The target was an RNA-binding protein involved in rRNA processing, from Metallosphaera.

Target sequence: MERVLPSIVKHVKQVPMGRFVKSVLNEKWLVAANPNLDYSREDPTGLILLDSGGRRVGKVLDVLGPIENPLLLVEPLTREEPRGDVFLEMPRIGRKRGGKR

Starting nanobody, numbered sequentially along its chain: QVQLVESGGGSVQAGGSLRLSCAASGSTSNIVLMGWFRQAPGKEREGVAALIVRKGSAYYANSVKGRFTVSLDNAKNTVYLQMNSLKPEDTALYYCAAYVLFLLGQTLPDITDYWGQGTQVTVSA

This is the structural model for those sequences.
Amino acid sequence: MERVLPSIVKHVKQVPMGRFVKSVLNEKWLVAANPNLDYSREDPTGLILLDSGGRRVGKVLDVLGPIENPLLLVEPLTREEPRGDVFLEMPRIGRKRGGKR
Amino acid sequence: QVQLVESGGGSVQAGGSLRLSCAASGSTSNIVLMGWFRQAPGKEREGVAALIVRKGSAYYANSVKGRFTVSLDNAKNTVYLQMNSLKPEDTALYYCAAYVLFLLGQTLPDITDYWGQGTQVTVSA
Repeated sequence: MERVLPSIVKHVKQVPMGRFVKSVLNEKWLVAANPNLDYSREDPTGLILLDSGGRRVGKVLDVLGPIENPLLLVEPLTREEPRGDVFLEMPRIGRKRGGKR
Repeated sequence: QVQLVESGGGSVQAGGSLRLSCAASGSTSNIVLMGWFRQAPGKEREGVAALIVRKGSAYYANSVKGRFTVSLDNAKNTVYLQMNSLKPEDTALYYCAAYVLFLLGQTLPDITDYWGQGTQVTVSA
């Protein structure tokens, strides 16, 4: 049973990120991040990564690397690294407000 | 091409302290993570502590939280591991590692890891 706030268009948004790059440290992952996002304005720390089927596969611990080739440090939520593209699960509040254009 | 040289290992009694150093040289500008690992005889190598170079954010294994501190001196390209309240189970060969970002090809970054030779830490009861 879902609640819909009157002023918000509900829709779970998945932001394309990239792919698994390498296992590092104590079984953390480095995942390529979308270079077109401004991580100083939209900090993904603490947000969940999804696979193409919507399964939660990881939790973002931090953002690193140069601006043009950003990486996510990820805590795995599954035993196996994701095989395809991963997506950032965005909070739906205020994300799709207004028309599509 | 990154070279890592660890130092500061030795023998100490339980409850004591040691400070390990890892000096990085070579092409160090693209190091994104540095960390400490350890391997005791007959055991698999395990992560101990790590640091995101540009941010200084640190991460620790549960077994060392509150006792070990990782830090970085950017001027010397040197990462440190301060080990306090040492226990016999901390006895191991300690390795420094650096993860370096390389931009090979046009689509995906590549991460290469470099390792030092290790420095021995022995903690007696």

All structures and effects on binding were predicted by computer, and none was measured.

The first mutant, Y99Q in the binder's CDR3, ranked far lower than the starting design. Y99 had rested against target K22 and V24 and hydrogen-bonded to the backbone of target L25. With glutamine, the binder could not be placed reliably on the target. The smaller, polar side chain probably could not replace the ring's packing, and the starting design remained the template.

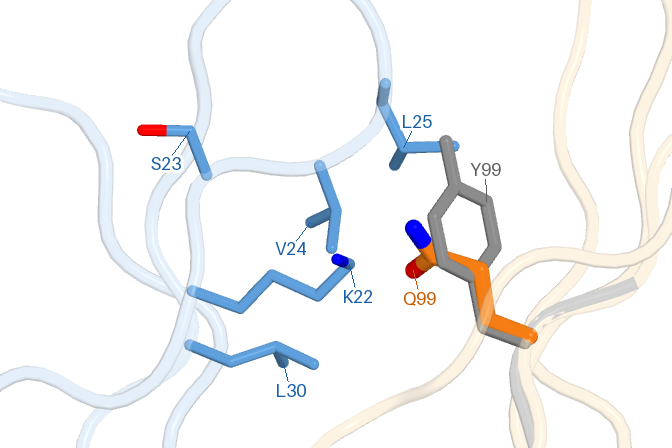
Y99Q near target K22, S23, V24, L25 and L30, with the mutant overlaid on the template's pose, the old side chain gray, the new one orange and target residues blue. These views use one predicted model apiece and draw its polar contacts as dashes; the text counts only contacts that most of the models share.

S57L, in CDR2, reduced predicted binding. The serine hydroxyl had formed a hydrogen bond with target D62, whereas leucine only grazed that residue. A hydrocarbon side chain has no donor to offer a carboxylate, which likely explains the loss. Serine was retained.

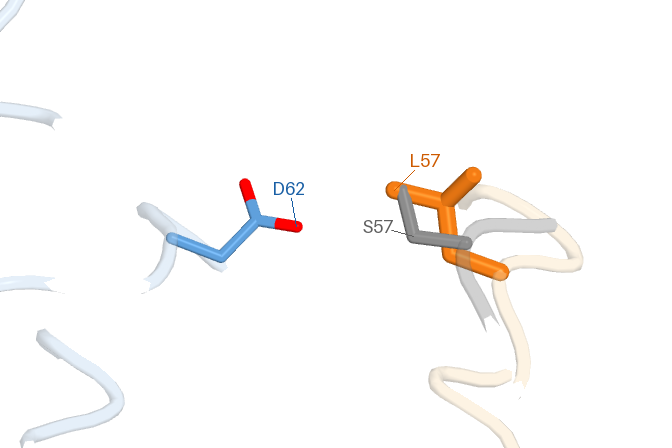
Binder substitution S57L beside target D62.

With L101W in CDR3, the design ranked lower. Tryptophan preserved leucine's contact with target P66 and also reached target N69, hydrogen-bonding to its backbone. Elsewhere, however, binder L33 exchanged target L30 for L25, and binder F37 lost L25. The large ring may have made its local gains at the expense of hydrophobic packing across the interface, and it was not kept.

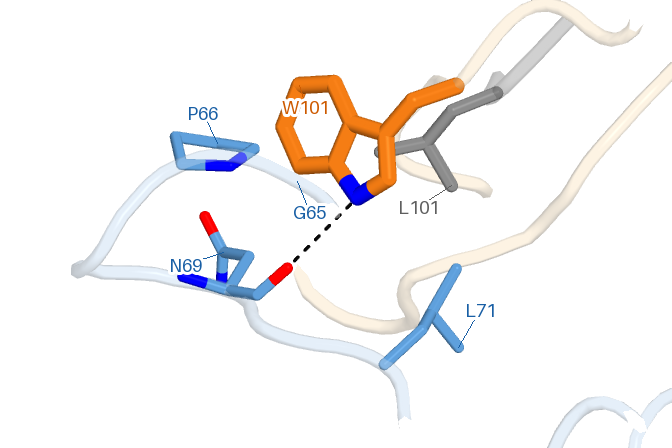
L101W with target G65, P66, N69 and L71.

The CDR2 substitution R54Q was predicted to strengthen binding. Both arginine and glutamine hydrogen-bonded to the backbone of target G65, so the contacts do not explain the gain. In general, a backbone partner needs no countercharge, and a shorter, neutral amide can serve it well. This mutant became the template.

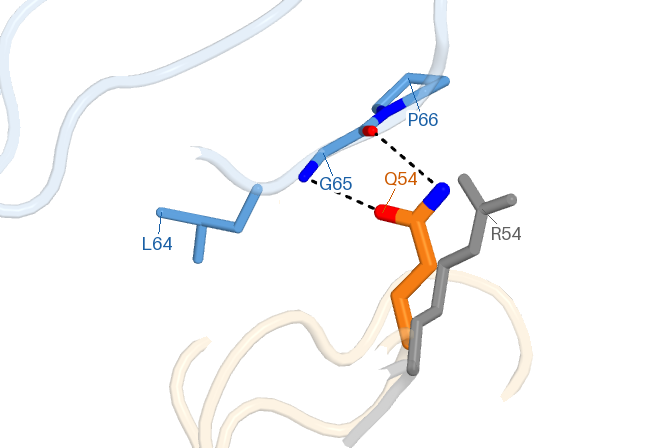
R54Q alongside target L64, G65 and P66.

On that template, D113N in CDR3 reduced predicted binding. Aspartate had formed a salt bridge with target K22. Asparagine still lay against the lysine but lacked the charge to pair with it, and binder F37 also lost contact with target N26. Because the two side chains are so similar in shape, the missing charge is the likeliest cause. The template kept D113.

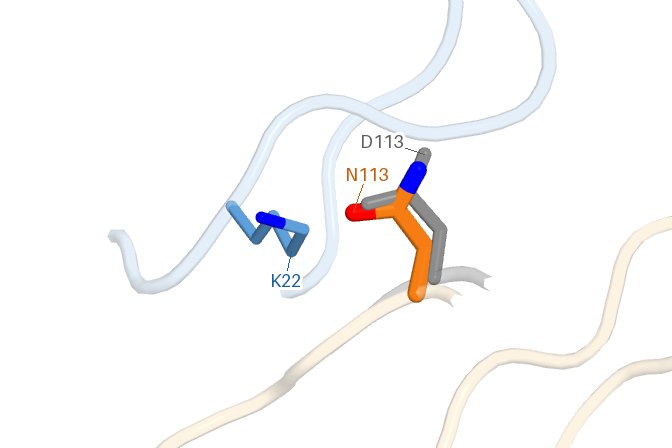
D113N next to target K22.

A mutant combining S57E and Y59D in CDR2 with L101R in CDR3 ranked far lower and was discarded. In the template, S57 and Y59 both hydrogen-bonded to target D62, while Y59 touched target L73 and L101 touched target P66. The mutant had no dependable binding pose. Placing new carboxylates near D62 plausibly caused repulsion, and arginine may have suited the proline surface poorly, but these effects could not be separated.

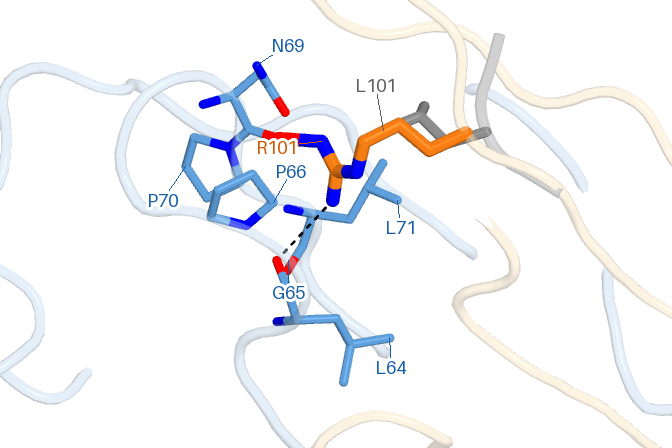
L101R amid target L64, G65, P66, N69, P70 and L71.

With Y59I, Y99M and L103V together, predicted binding was greatly reduced. The binder shifted on the target. I59 met target L61 in place of D62 and L73, M99 lay against target V24, L25 and L73 without tyrosine's hydrogen bond, and V103 merely brushed target P66 where leucine had contacted N69. Binder L33 also came away from target V24, L30 and L64. New contacts, including a salt bridge from binder K55 to target D43, apparently did not compensate, and the template stood.

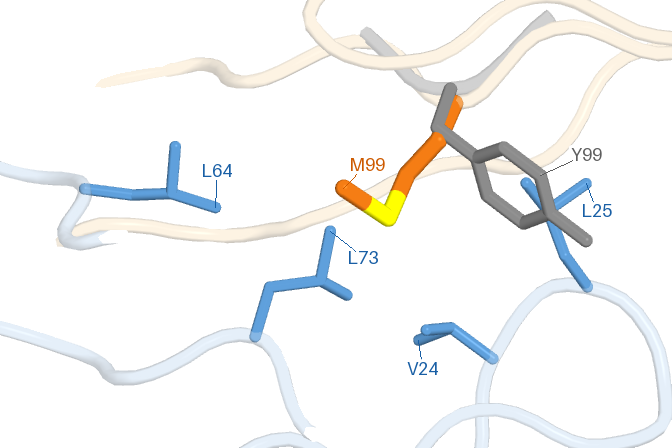
Y99M with target V24, L25, L64 and L73, the old binder superimposed on the new pose.

P109W, in CDR3, was predicted to weaken binding. Proline had sat against target A32, but tryptophan found no lasting partner, although binder I111 picked up target L71. A larger side chain adds packing only if it points toward a surface that can receive it. Proline's rigidity may also have helped shape the loop, and P109 stayed.

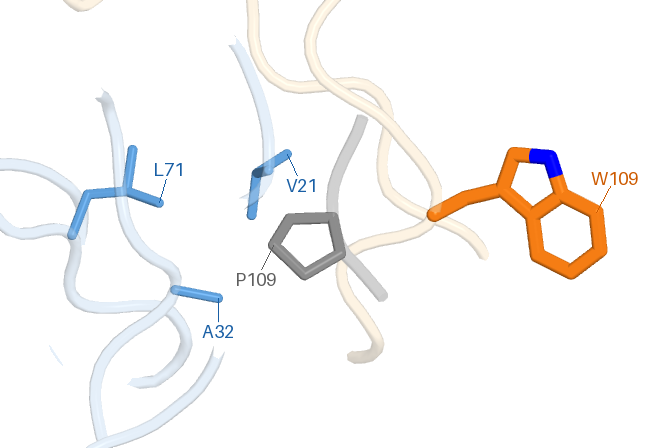
P109W near target V21, A32 and L71.

I111V, also in CDR3, improved predicted binding. Valine is one carbon smaller than isoleucine, yet it maintained the contacts with target V21, K22 and L30. Meanwhile, binder Y59 gained packing against target D62, and binder F37 lost target N26. The smaller branched residue may have let the binder settle more comfortably against this strand surface. V111 joined Q54 in the template.

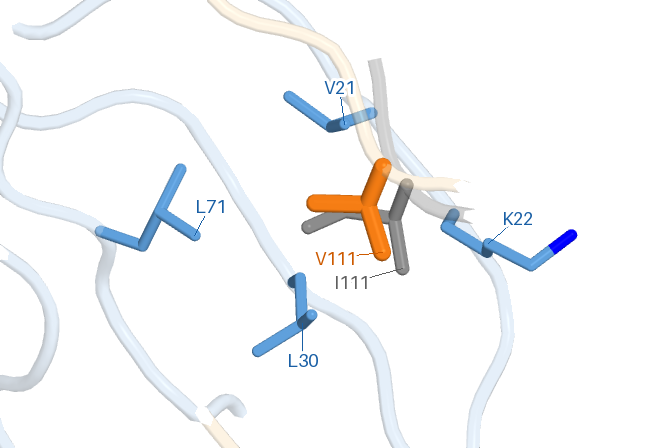
I111V against target V21, K22, L30 and L71.

S57N left predicted binding essentially unchanged. Asparagine hydrogen-bonded to target D62 as serine had, and the bond between binder Q54 and target G65, which came and went between models, reappeared. Compared with the leucine mutant, this suggests that position 57 can accept a larger residue if it still donates a hydrogen bond. The substitution was not adopted.

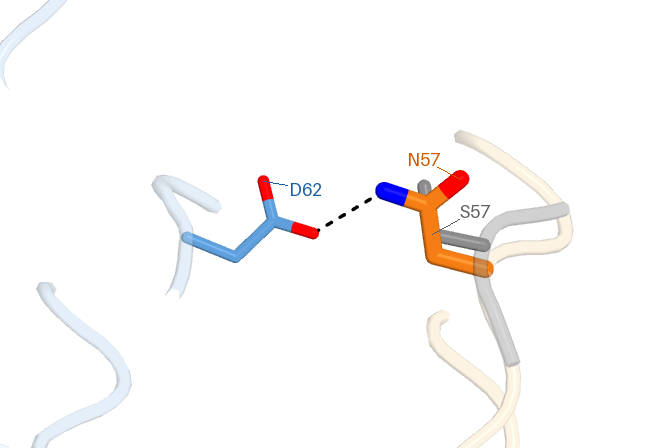
S57N beside target D62.

The combination of L33I in CDR1, S57H in CDR2 and D113Q in CDR3 ranked higher. In the template, L33 touched target V24 and L25, whereas I33 reached V24, L30 and L64. H57 preserved the hydrogen bond to target D62 and packed against it as well. Q113 stayed on target K22 without the salt bridge. In addition, binder V32 gained target L71, the backbone of binder R45 hydrogen-bonded to target N26, and binder Q54 bonded to the backbone of target G65.

Since removing the charge at position 113 had been costly before, gains around positions 33 and 57 may have outweighed a loss there, although no mutant isolated these substitutions. All three were carried into the new template.

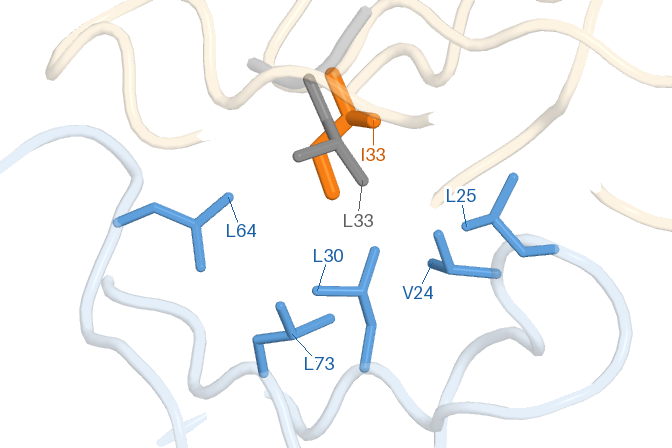
L33I among target V24, L25, L30, L64 and L73.

The CDR3 mutant L108D ranked about level with this template. Leucine had leaned on target R19, and aspartate made no persistent target contact, despite carrying the opposite charge to arginine. Binder V32 and L101 lost target L71, while binder L103 replaced P109 against target N69. A nearby complementary charge thus did not guarantee a salt bridge, and L108 was retained.

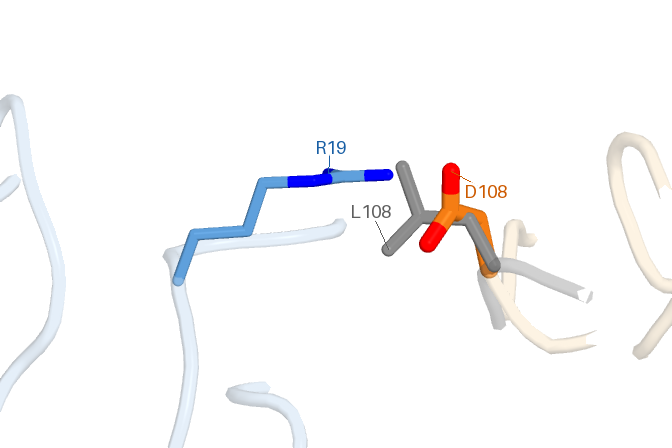
L108D near target R19.

L108V at the same position made no appreciable difference to predicted binding. The shorter valine hardly reached target R19. Together with the aspartate result, this suggests that leucine's contact with the arginine contributed little. The template was left as it was.

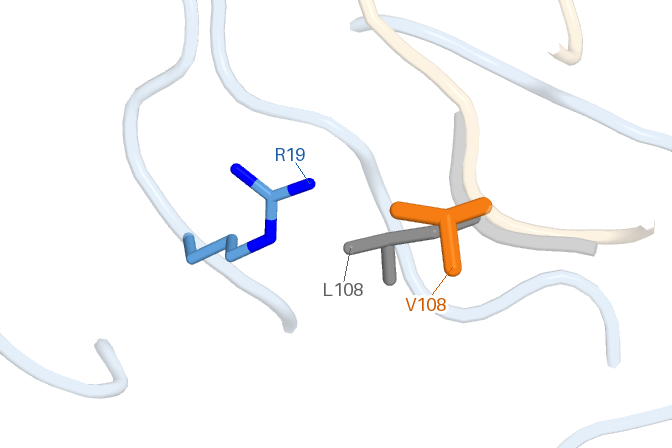
L108V near target R19.

Introducing I33M, I52M and L108S together sharply reduced predicted binding. M33 held target V24 but lost L30 and L64, M52 kept target L64 but traded D62 for L73, and S108 had no stable partner. Binder V32, Q54 and Y59 also lost their respective contacts with target L71, G65 and K28. Given the tolerance seen at position 108, the likelier cause was replacing the branched isoleucines with flexible methionines. The mutant was set aside.

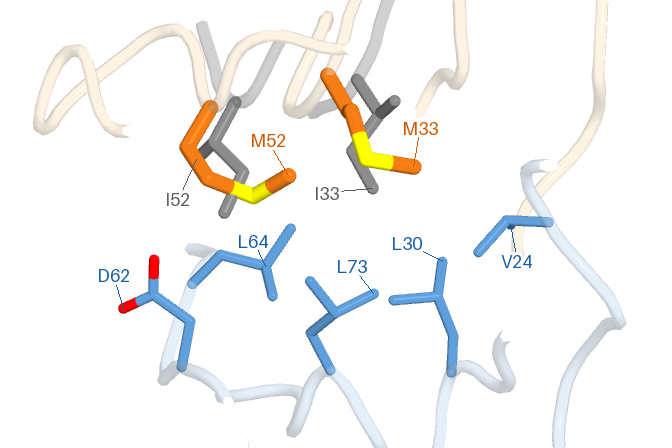
I33M and I52M with target V24, L30, D62, L64 and L73.

With V111Y in CDR3, the design ranked far lower. Valine had nestled against target V21, K22, L30 and L71, whereas the tyrosine mutant yielded no trustworthy placement on the target. Valine had outranked isoleucine at this position, so both results point to a confined site with too little room for an aromatic ring. The template kept V111.

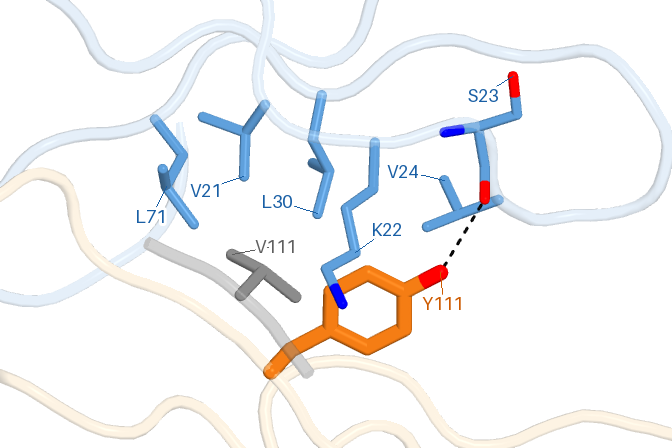
V111Y amid target V21, K22, S23, V24, L30 and L71.

Y59R ranked lower than the template. Tyrosine had spanned target K28, L61 and L73 while hydrogen-bonding to D62. Arginine retained only L61 and formed no salt bridge with D62. Binder I33 also lost target V24, and binder V32 and L101 lost target L71. This site seems to suit a broad ring tipped with a hydroxyl better than a flexible cation, and Y59 remained.

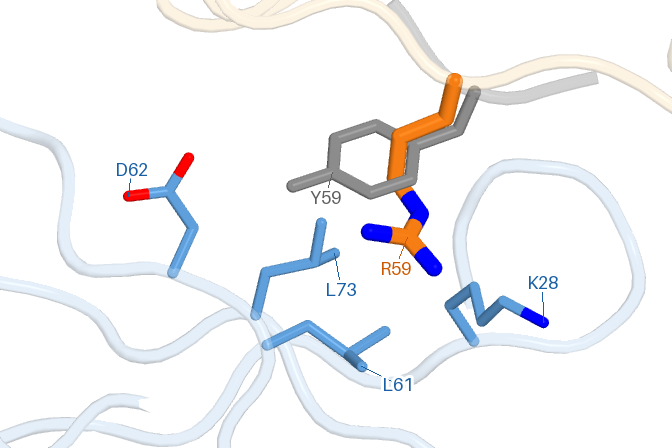
Y59R with target K28, L61, D62 and L73.

Together, V32I, I33F and Y59F were predicted to weaken binding greatly. I32 kept target L64 but lost L71. F33 added target L25 and L73 to isoleucine's contacts, and F59 stayed on target L61 and L73 but lost K28 and the hydrogen bond to D62. Some packing was gained elsewhere, while binder R45, Y99 and L108 parted from target N26, K22 and R19, respectively. Crowding in CDR1, the missing hydroxyl or both could have outweighed the added hydrophobic contact. None of these substitutions was kept.

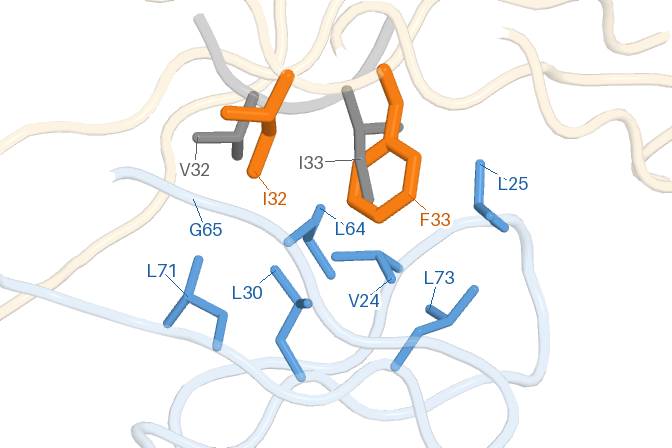
I33F and V32I with target V24, L25, L30, L64, G65, L71 and L73.

I52W, in CDR2, caused a large reduction in predicted binding. Isoleucine had contacted target D62 and L64, while tryptophan lay against L64 and L73. Nearby, binder H57 lost its packing against target D62, and binder Y59 lost both target L61 and its hydrogen bond to D62. The bulky ring probably displaced these neighbors from their places around the aspartate, and I52 was retained.

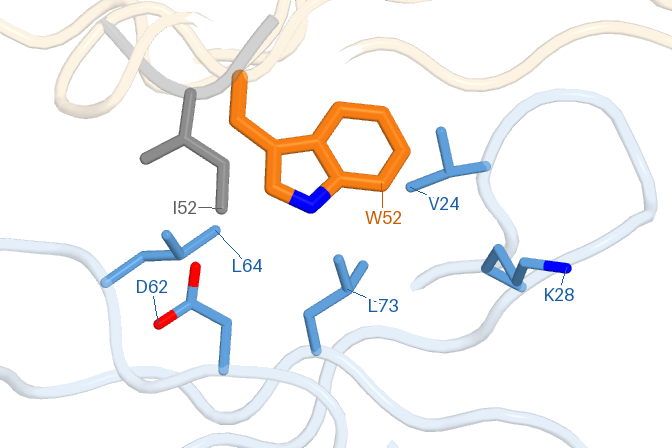
I52W among target V24, K28, D62, L64 and L73.

A mutant joining I52W with L108W and P109I ranked far lower. In the template, I52 touched target D62 and L64, L108 touched target R19, and P109 rested on target N69 while its backbone hydrogen-bonded to R19. The mutant's pose was too uncertain for its contacts to be read. I52W had been very costly alone and may account for this result, leaving the effects of the two CDR3 substitutions unknown. The mutant was discarded.

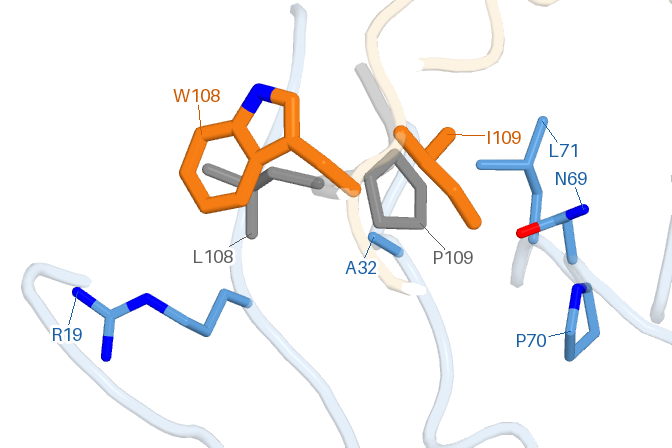
P109I and L108W near target R19, A32, N69, P70 and L71.

The best design overall was the template carrying L33I, R54Q, S57H, I111V and D113Q. It ranked far higher than the starting nanobody, and its interface was predicted with confidence.

Final sequence: QVQLVESGGGSVQAGGSLRLSCAASGSTSNIVIMGWFRQAPGKEREGVAALIVQKGHAYYANSVKGRFTVSLDNAKNTVYLQMNSLKPEDTALYYCAAYVLFLLGQTLPDVTQYWGQGTQVTVSA

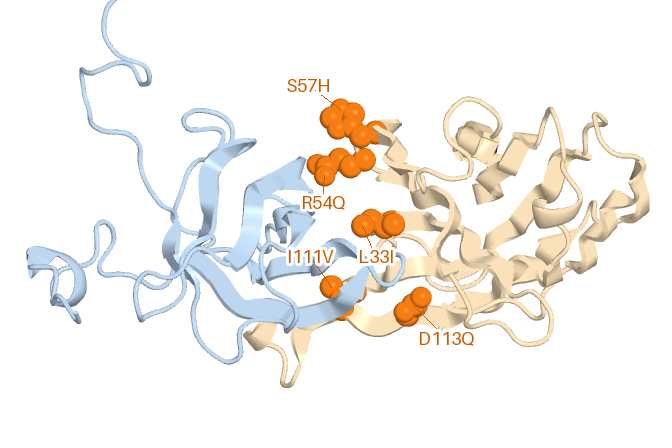
The whole final complex, with the target pale blue, the binder pale orange and the side chains that differ from the starting design shown as orange spheres.

Against this target, the predictions favored compact, branched hydrophobic side chains over the strand surface formed by target V21, V24, L30, L64 and L71. Binder V32, I33, I52 and V111 filled that role, with valine preferred to isoleucine at position 111. They also favored keeping two binder tyrosines, each combining packing with a hydrogen bond: Y99 at target K22, V24 and the L25 backbone, and Y59 at target K28, L61, L73 and D62.

Around target D62, the favored arrangement was a hydrogen-bond donor at binder position 57, whether serine, asparagine or histidine, alongside the Y59 hydroxyl and a salt bridge from binder K55. Glutamine was preferred to arginine at position 54, facing the backbone of target G65. At position 113, opposite target K22, aspartate outranked asparagine, and glutamine was accepted only as part of a combination. Position 108 tolerated both aspartate and valine.

The predictions argued against large aromatic residues at binder positions 52, 101, 109 and 111, against leucine at position 57, and against replacing either tyrosine. Acidic residues near target D62 and methionines at positions 33 and 52 also appeared unfavorable, although they were tested only in combinations. Several mutants made new contacts and still ranked lower, so a substitution is best judged by what it preserves across the interface as well as by what it adds.